Side-chain replacements in a minibinder against acylphosphatase

The target was an acylphosphatase from the PVC group of bacteria, possibly one domain of a longer protein. Its binding site combined a glycine-rich loop with two helices bearing aromatic, aliphatic and basic side chains.

Target sequence: MEQREIFFSGMVQGVGFRYTTQRIAARYQVTGYVENLPDGRVHLVVEGDPQEIDRFVSEIYQHLGGFIRSADVNRGPATQKFQRFSIRYGGT

Starting minibinder, 90 residues: MSEEERREQERRNEELADLFAELTPIFARGRVSEEERARLLRMLRRGDSMVDRFIQTPGSLEEFERTMRYLRSAKREFERALAEMERRQR

Modelled complex:
């Protein structure tokens, strides 16, 4: 089980990126969240089998690649603290 | 808020989010003039704001229906713009 953290840069906020990502995630065995950051990036944290995450991310690029200028990717062991995939809105 | 009201709001939230998620790939797929692209992008950004506001603030049935009408209208506009461009190609 892997955790992949991706920071998407580009025309990624205010265009339904988070909602499209959540819809895509529902078709894969992944958990985690996606959120808008104050600096204009979209932050994705996803956990699952590495191959499942690869398919999920590939489909993100298939539908949303035209909005993405660049992405920063971090990988590590899954925390297993998520029960589903959701959109996070700011605040606590 | 009762549990029944909470479940109904979650259902409405999901319906709005699903409909809005249909718009983004349509926009990304289309090739239109710069002016049309700017117009469609403004519609997309307004839709994002409306859905975000509804999900984050307890919404009325009137707000839900208004937001749904907007998203459906935006979808028709996106589809019309793409169809118009396809007719202009050889």
């Amino acid at each position: 089980m892997e955790q992949r953290e991706i920071f998407f840069s580009g025309m990624v906020q205010g265009v339904g990126f988070r909602y499209t990502t959540q819809r895509i995630a529902a078709r894969y065995q992944v958990t985690g969240y996606v959120e808008n950051l104050p600096d204009g990036r979209v932050h994705l944290v996803v956990e699952g089998d590495p191959q499942e995450i690869d398919r999920f991310v590939s489909e993100i690029y298939q539908h949303l690649g035209g909005f993405i200028r660049s992405a920063d990717v971090n990988r590590g062991p899954a925390t297993q603290k998520f029960q589903r995939f959701s959109i996070r809105y700011g605040g606590t | 808020m009762s549990e029944e009201e909470r479940r109904e709001q979650e259902r409405r939230n999901e319906e709005l989010a699903d409909l809005f998620a249909e718009l983004t790939p349509i926009f990304a797929r289309g090739r239109v003039s710069e002016e049309e692209r700017a117009r469609l992008l403004r519609m997309l950004r307004r839709g994002d704001s409306m859905v975000d506001r509804f999900i984050q603030t307890p919404g009325s049935l009137e707000e839900f229906e208004r937001t749904m009408r907007y998203l459906r209208s935006a979808k028709r506009e996106f589809e019309r713009a793409l169809a118009e461009m396809e007719r202009r190609q050889r």

On the target, the loop ran from Met11 to Gly16 and led into a helix carrying Arg18, Tyr19, Thr20 and Arg23. A second target helix supplied His63, Leu64 and Phe67, and another loop supplied Tyr89. The binder faced this site with the first two of its three helices.

All structures and effects on binding described here were predicted by computation, and none was measured in an experiment. Each step was compared with the parent, the best design up to that point. Replacements were always in the binder, and target residues are identified as such.

1. Phe20→Ile/Thr24→Trp/Pro25→Ala/Asp48→Tyr was predicted to weaken binding greatly. In the parent, Thr24 and Asp48 hydrogen-bonded to the backbone of target Val15 and Gly16, respectively, and Asp48 also formed a salt bridge with target Arg18. Large aromatic rings may have disrupted these close polar contacts, but the variant could not be placed reliably and no single replacement could be blamed.

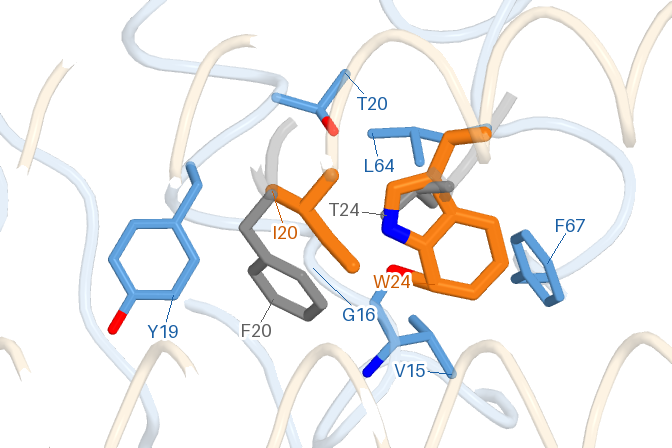
Thr24→Trp and Phe20→Ile, with old side chains in gray, new ones in orange, and target residues including Val15, Tyr19 and Phe67 in blue. Only one of the repeated predictions is pictured each time, with dashes for its possible hydrogen bonds; only those that persist from model to model count as bonds in the text.

2. Ala28→Leu left predicted binding essentially unchanged. Alanine, in helix 1, touched only target Phe67, whereas leucine also reached target Leu64 and Gly66. The hydrophobic patch had room for the longer side chain, but the added contact brought no clear benefit, and the parent was kept.

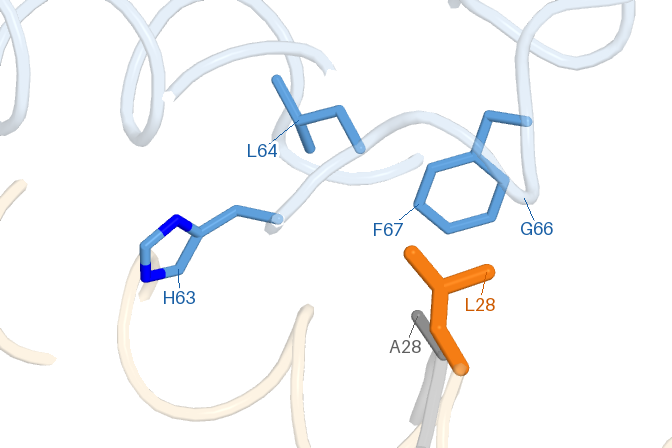
Ala28→Leu beside target His63, Leu64, Gly66 and Phe67.

3. With Ala17→Ser/Phe20→Trp/Glu22→Phe/Leu41→Glu, binding was predicted to weaken sharply. Ala17 and Phe20 had rested against target Tyr19, and Leu41 against target Met11. No dependable model of the new complex emerged. Extra bulk at position 20 or a charge next to the target's methionine were plausible causes, though neither was tested alone.

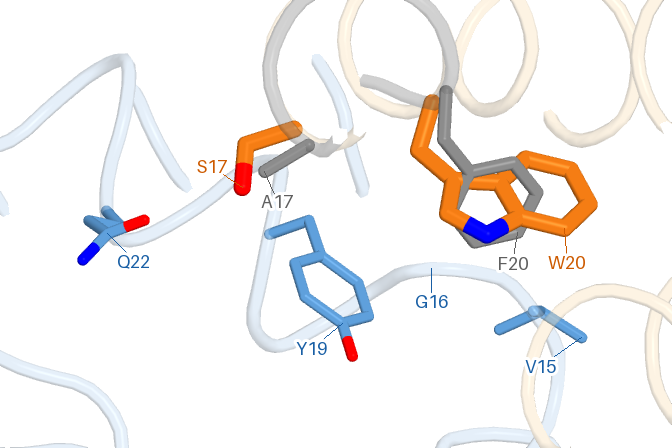
Phe20→Trp and Ala17→Ser with target Val15, Gly16, Tyr19 and Gln22.

4. Val51→Tyr was predicted to weaken binding severely. Valine, in helix 2, was one of several binder side chains gathered around target Tyr19. The variant had no well-defined position on the target, which suggested that a large phenol ring did not fit into this crowded spot.

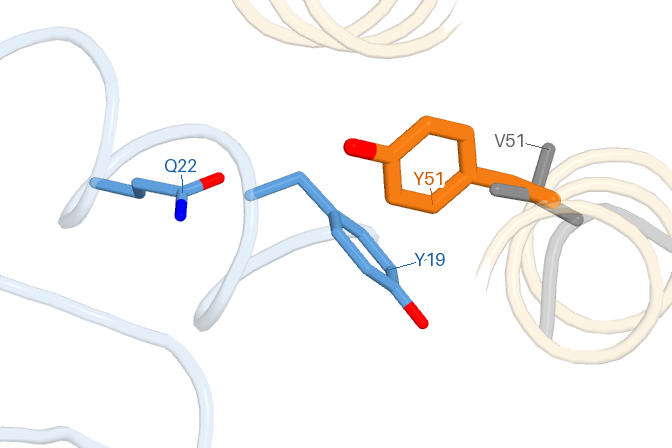
Val51→Tyr next to target Tyr19 and Gln22.

5. For Ala21→Val, the prediction was much weaker binding. The alanine methyl group had sat against target Thr20 and Arg23, where binder helix 1 met a target helix. Valine branches close to the backbone and may have been awkward in these surroundings, although its complex was too uncertain to confirm this.

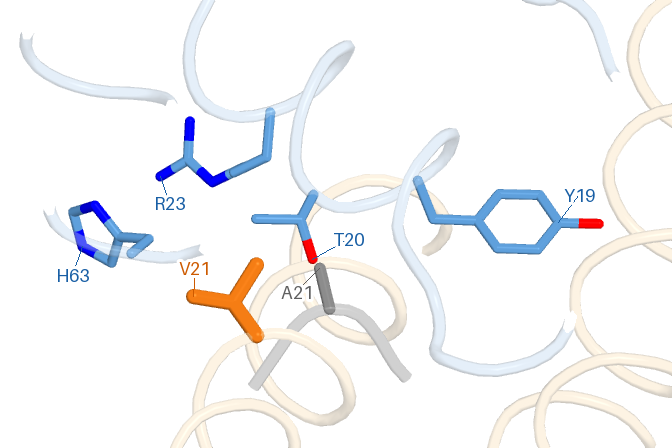
Ala21→Val among target Tyr19, Thr20, Arg23 and His63.

6. Asp18→Asn/Phe27→Glu/Arg45→Trp/Asp52→Gln was predicted to weaken binding by a wide margin. The parent's Phe27 lay against target Phe67, Arg45 hydrogen-bonded to the backbone of target Gln13, and Asp52 paired with target Arg18. The set put a charge at an aromatic contact and removed one from a salt bridge. Either could have mattered, but the new contacts could not be assigned.

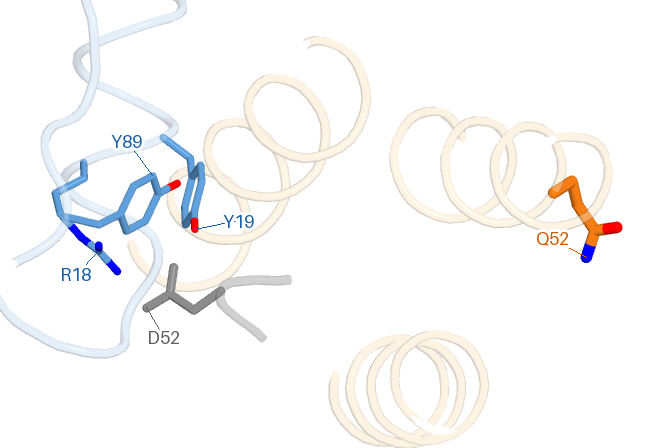
Asp52→Gln, overlaid on the parent's pose, with target Arg18, Tyr19 and Tyr89.

7. Phe20→Met was predicted to strengthen binding greatly. Phenylalanine, in helix 1, had touched target Val15, Gly16 and Tyr19, and methionine kept only the latter two. The gain therefore seemed to come from better fit: a flexible, unbranched hydrophobic chain may settle between the target's loop and tyrosine more easily than a rigid ring. This variant became the parent.

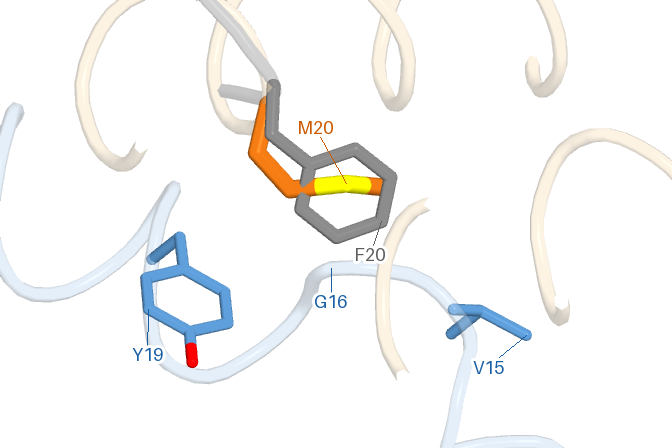
Phe20→Met against target Val15, Gly16 and Tyr19.

8. Ala21→Val, now alongside Met20, was predicted to weaken binding sharply. In this parent, alanine contacted target Tyr19 and Arg23, while the valine variant found no convincing placement. The slimmer neighbour at position 20 had evidently not made valine acceptable.

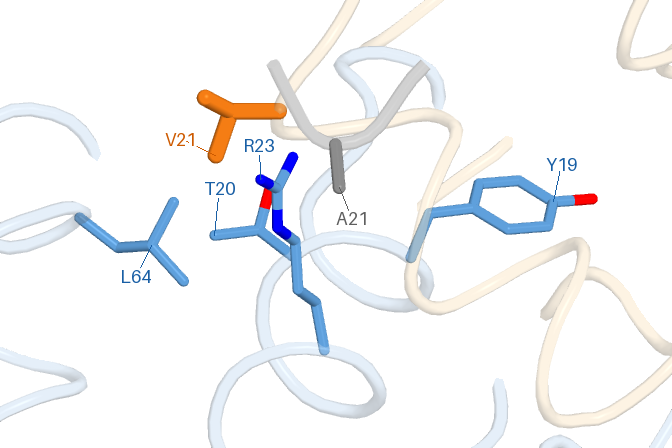
Ala21→Val, superimposed on the parent's pose, with target Tyr19, Thr20, Arg23 and Leu64.

9. Ala28→Leu on the Met20 parent made no appreciable difference to predicted binding. Leucine again extended the contact from target Phe67 to Leu64 and Gly66. Elsewhere, Arg45 traded its hydrogen bond to the backbone of target Gln13 for contact with target Gly14. The replacement was not carried forward from this step.

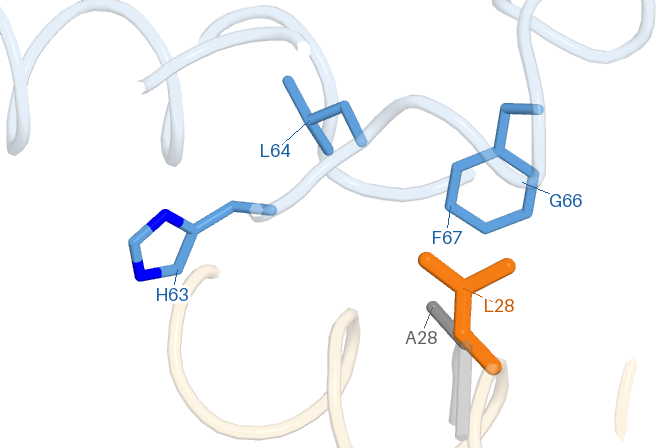
Ala28→Leu facing target His63, Leu64, Gly66 and Phe67.

10. Ala21→Val/Arg31→Lys/Arg45→Lys/Gln89→Arg was predicted to weaken binding. Val21 still touched target Tyr19 and Arg23, Lys45 preserved the hydrogen bond to target Gln13, and binder positions 31 and 89 made no lasting contact. Asp18 gained a salt bridge with target Arg23, but Met20 lost target Gly16. The earlier steps made valine the likeliest cause, though the milder penalty could not be traced to any one companion.

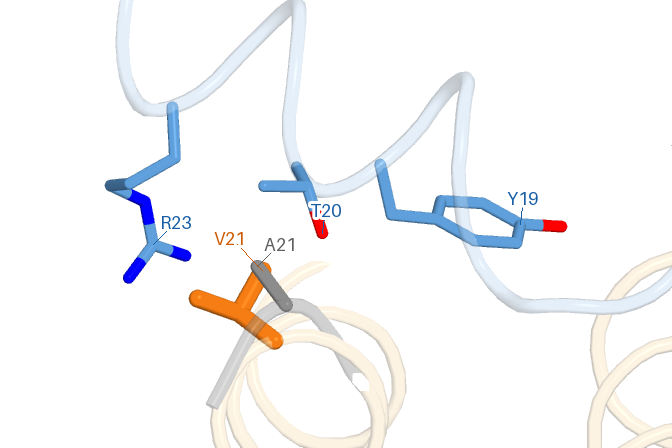
Ala21→Val with target Tyr19, Thr20 and Arg23.

11. Met20→Trp/Glu22→Arg/Asp48→Ser/Val51→Ala gave a large predicted weakening. The set put a bulky ring where methionine had helped, removed the charge that paired Asp48 with target Arg18, and shortened a side chain lying against target Tyr19. With no trustworthy complex to inspect, these effects could not be separated.

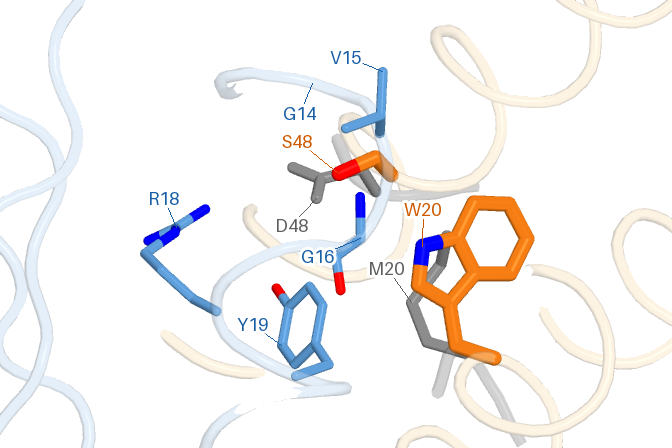
Asp48→Ser and Met20→Trp near target Gly14, Val15, Gly16, Arg18 and Tyr19.

12. Asn13→Asp/Ala17→Lys/Ala28→Leu/Asp48→Ala was predicted to strengthen binding. Lys17 kept the contact with target Tyr19 and added a hydrogen bond to target Gln22, as suits a long chain with a polar tip. Leu28 spread over target Leu64, Gly66 and Phe67, while Asp13 stayed off the interface. Ala48 gave up aspartate's links to target Gly14, Gly16 and Arg18 for nonpolar contact with target Val15. Elsewhere, Ala21 gained a backbone hydrogen bond to target Thr20, Leu44 reached target Phe67, and Asp52 settled against target Tyr19. Leu28 alone had been neutral, so the credit went to the combination, and all four replacements entered the new parent.

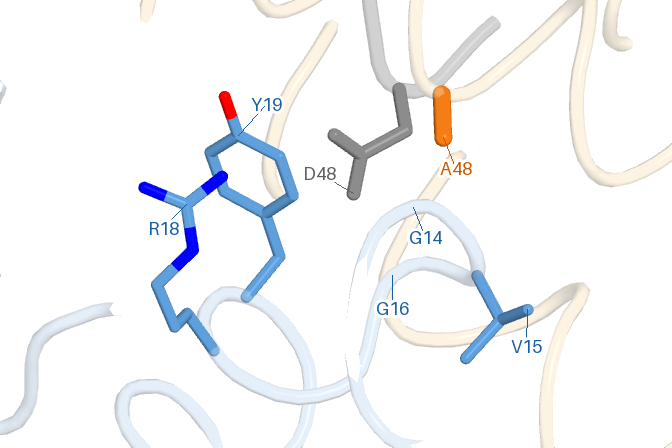
Asp48→Ala beside target Gly14, Val15, Gly16, Arg18 and Tyr19.

13. After Asp18→Ser/Leu44→Phe/Arg45→Lys/Val51→Ile, binding was predicted to be far weaker. Leu44 had bridged target Val15 and Phe67, and Val51 had adjoined target Tyr19. Enlarging both may have crowded the face of helix 2, but the variant's placement was too doubtful to show it, and the other two replacements could also have contributed.

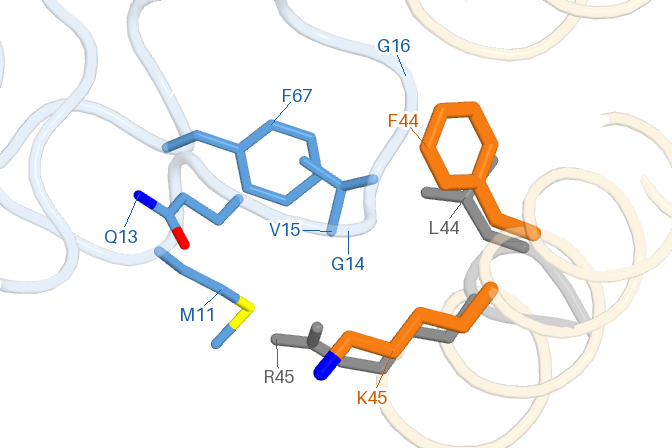
Leu44→Phe and Arg45→Lys, overlaid on the parent's pose, with target Met11, Gln13, Val15 and Phe67.

14. Glu10→Leu/Asp13→Glu/Ala21→Val/Gln56→Glu was predicted to weaken binding. Binder positions 10 and 13 remained away from the interface, and Glu56 touched target Tyr89 as glutamine had. Val21 lacked the backbone hydrogen bond to target Thr20, Met20 lost target Gly16, and Pro25 lost target Thr20 and His63, suggesting that helix 1 had shifted. New contacts from Phe27 to target Met11 and from Arg45 to target Gly14 apparently did not compensate.

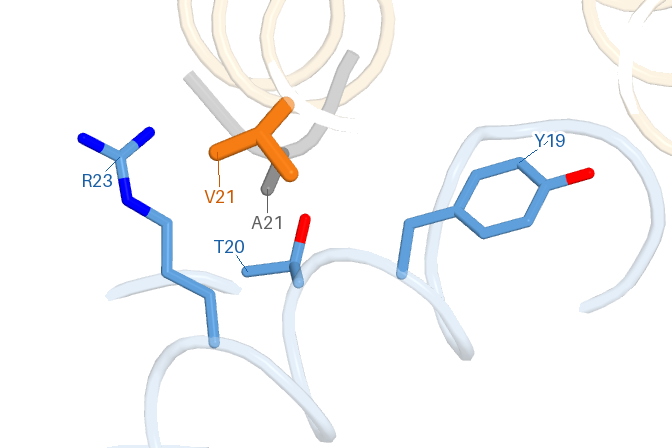
Ala21→Val alongside target Tyr19, Thr20 and Arg23.

15. Ala21→Val alone on the current parent was predicted to weaken binding greatly. Valine kept target Tyr19 but lost target Arg23 and the backbone hydrogen bond to target Thr20. Pro25 also left that threonine, and Arg45 exchanged its hydrogen bond to target Gln13 for contact with target Gly14. One small addition thus appeared to disturb both binding helices.

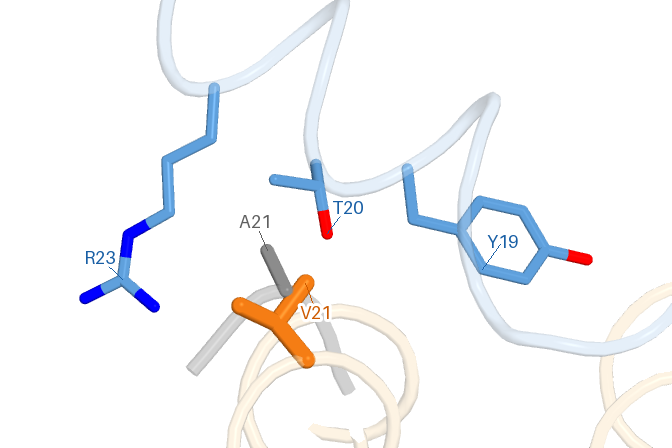
Ala21→Val opposite target Tyr19, Thr20 and Arg23.

16. Leu19→Met/Ala21→Ile/Pro25→Ser/Ala48→Asp left predicted binding about level. Ile21 lay against target Tyr19, Thr20 and Arg23, while Met19 and Ser25 made no persistent contact. Asp48 recovered its links to target Gly14, Gly16 and Arg18, and Glu14 gained a salt bridge with target Arg23, but Leu44 and Arg45 lost contacts. Gains may have offset losses. A branched residue at position 21 was therefore tolerable in this company, so size alone could not explain the valine results. The parent was retained.

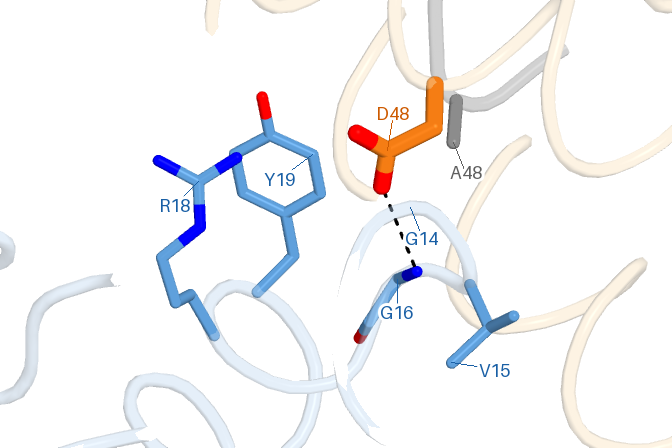
Ala48→Asp with target Gly14, Val15, Gly16, Arg18 and Tyr19.

17. For Asp18→Gln/Met20→Trp/Asp52→Met/Gln56→Phe, binding was predicted to weaken severely. Methionine could not reproduce the salt bridge from Asp52 to target Arg18 and was a poor substitute in its hydrogen bond to target Tyr19. Trp20 had also appeared in two earlier unfavorable sets. Both were suspects, but no reliable binding arrangement was obtained.

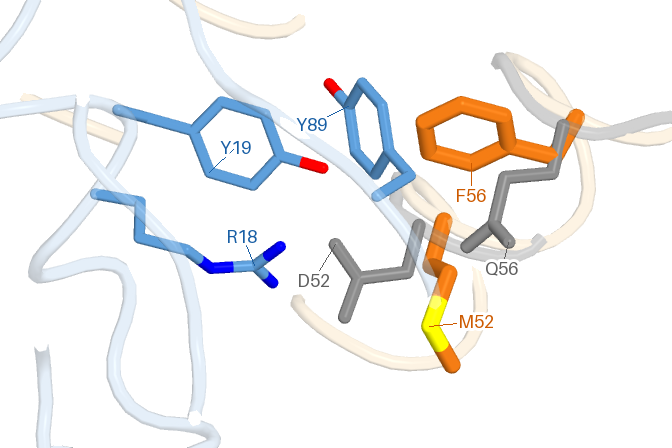
Gln56→Phe and Asp52→Met, superimposed on the parent's pose, with target Arg18, Tyr19 and Tyr89.

18. Met85→Ser had no clear effect on predicted binding. Neither side chain at this helix 3 position made sustained contact with the target, consistent with the neutral result. The parent kept its methionine.

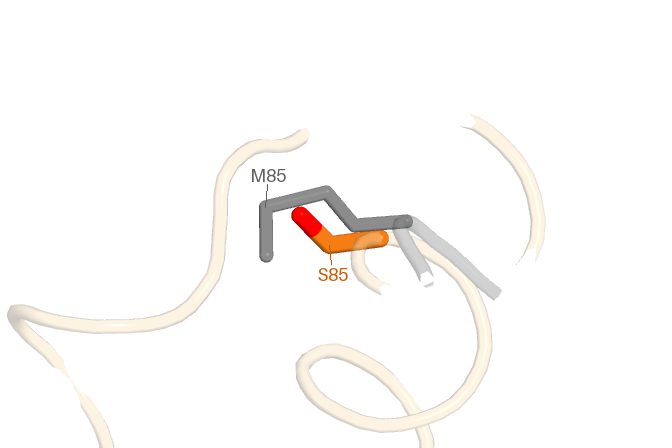
Met85→Ser, with no target residue near enough to be drawn.

19. Lys17→Ile/Leu44→Gly/Val51→Ile/Asp52→Phe was predicted to weaken binding greatly. The set removed the polar groups with which Lys17 reached target Gln22 and Asp52 held target Arg18 and Tyr19. Glycine, which tends to destabilize helices, also left no side chain to cover target Val15 and Phe67. The complex was poorly defined, and each replacement's share remained unknown.

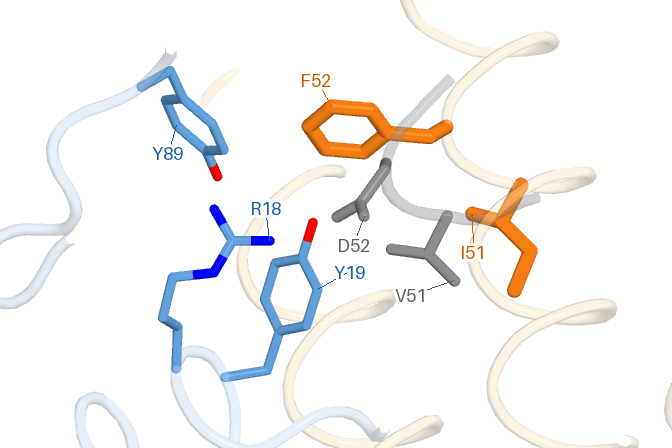
Asp52→Phe and Val51→Ile, overlaid on the parent's pose, with target Arg18, Tyr19 and Tyr89.

The best design was the one from step 12, carrying Asn13→Asp/Ala17→Lys/Phe20→Met/Ala28→Leu/Asp48→Ala. It was predicted to bind far more strongly than the starting design, and its interface was modelled with confidence.

Final sequence: MSEEERREQERRDEELKDLMAELTPIFLRGRVSEEERARLLRMLRRGASMVDRFIQTPGSLEEFERTMRYLRSAKREFERALAEMERRQR

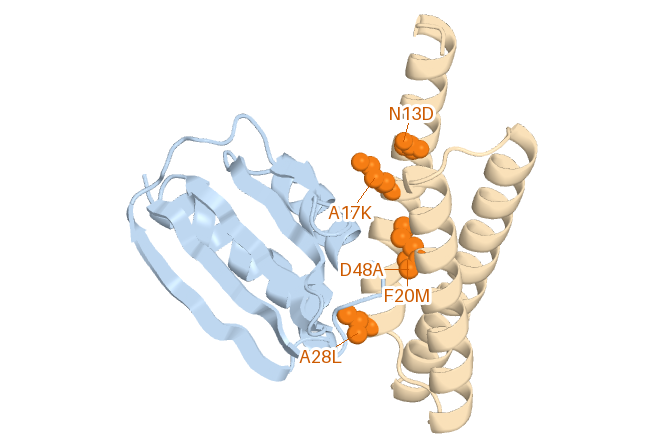
The whole final complex, with the target in pale blue, the binder in pale orange, and side chains that differ from the start as orange spheres.

The predictions favored a close fit around target Tyr19, supplied by binder Lys17, Met20, Ala21, Val51, Asp52 and Ile55. Flexible, hydrophobic methionine at position 20 was the only replacement to bring a gain by itself. Alanine was the safest choice at 21 and compact valine at 51. Lysine at 17 reached target Gln22, and aspartate at 52 complemented target Arg18, although neither position was varied alone.

Along the target loop, the favored design offered backbone hydrogen-bond partners from Thr24 and Arg45, and position 48 accommodated either alanine or aspartate. Hydrophobic Phe27, Leu28, Leu41 and Leu44 covered target Met11, Val15 and the Phe67 patch. The predictions argued most directly against valine at 21 and tyrosine at 51, and, from combined replacements only, against tryptophan at 20, loss of the acid at 52, and charges at the hydrophobic contacts. Overall, they favored side chains that fitted the available space over those that merely touched more of the target.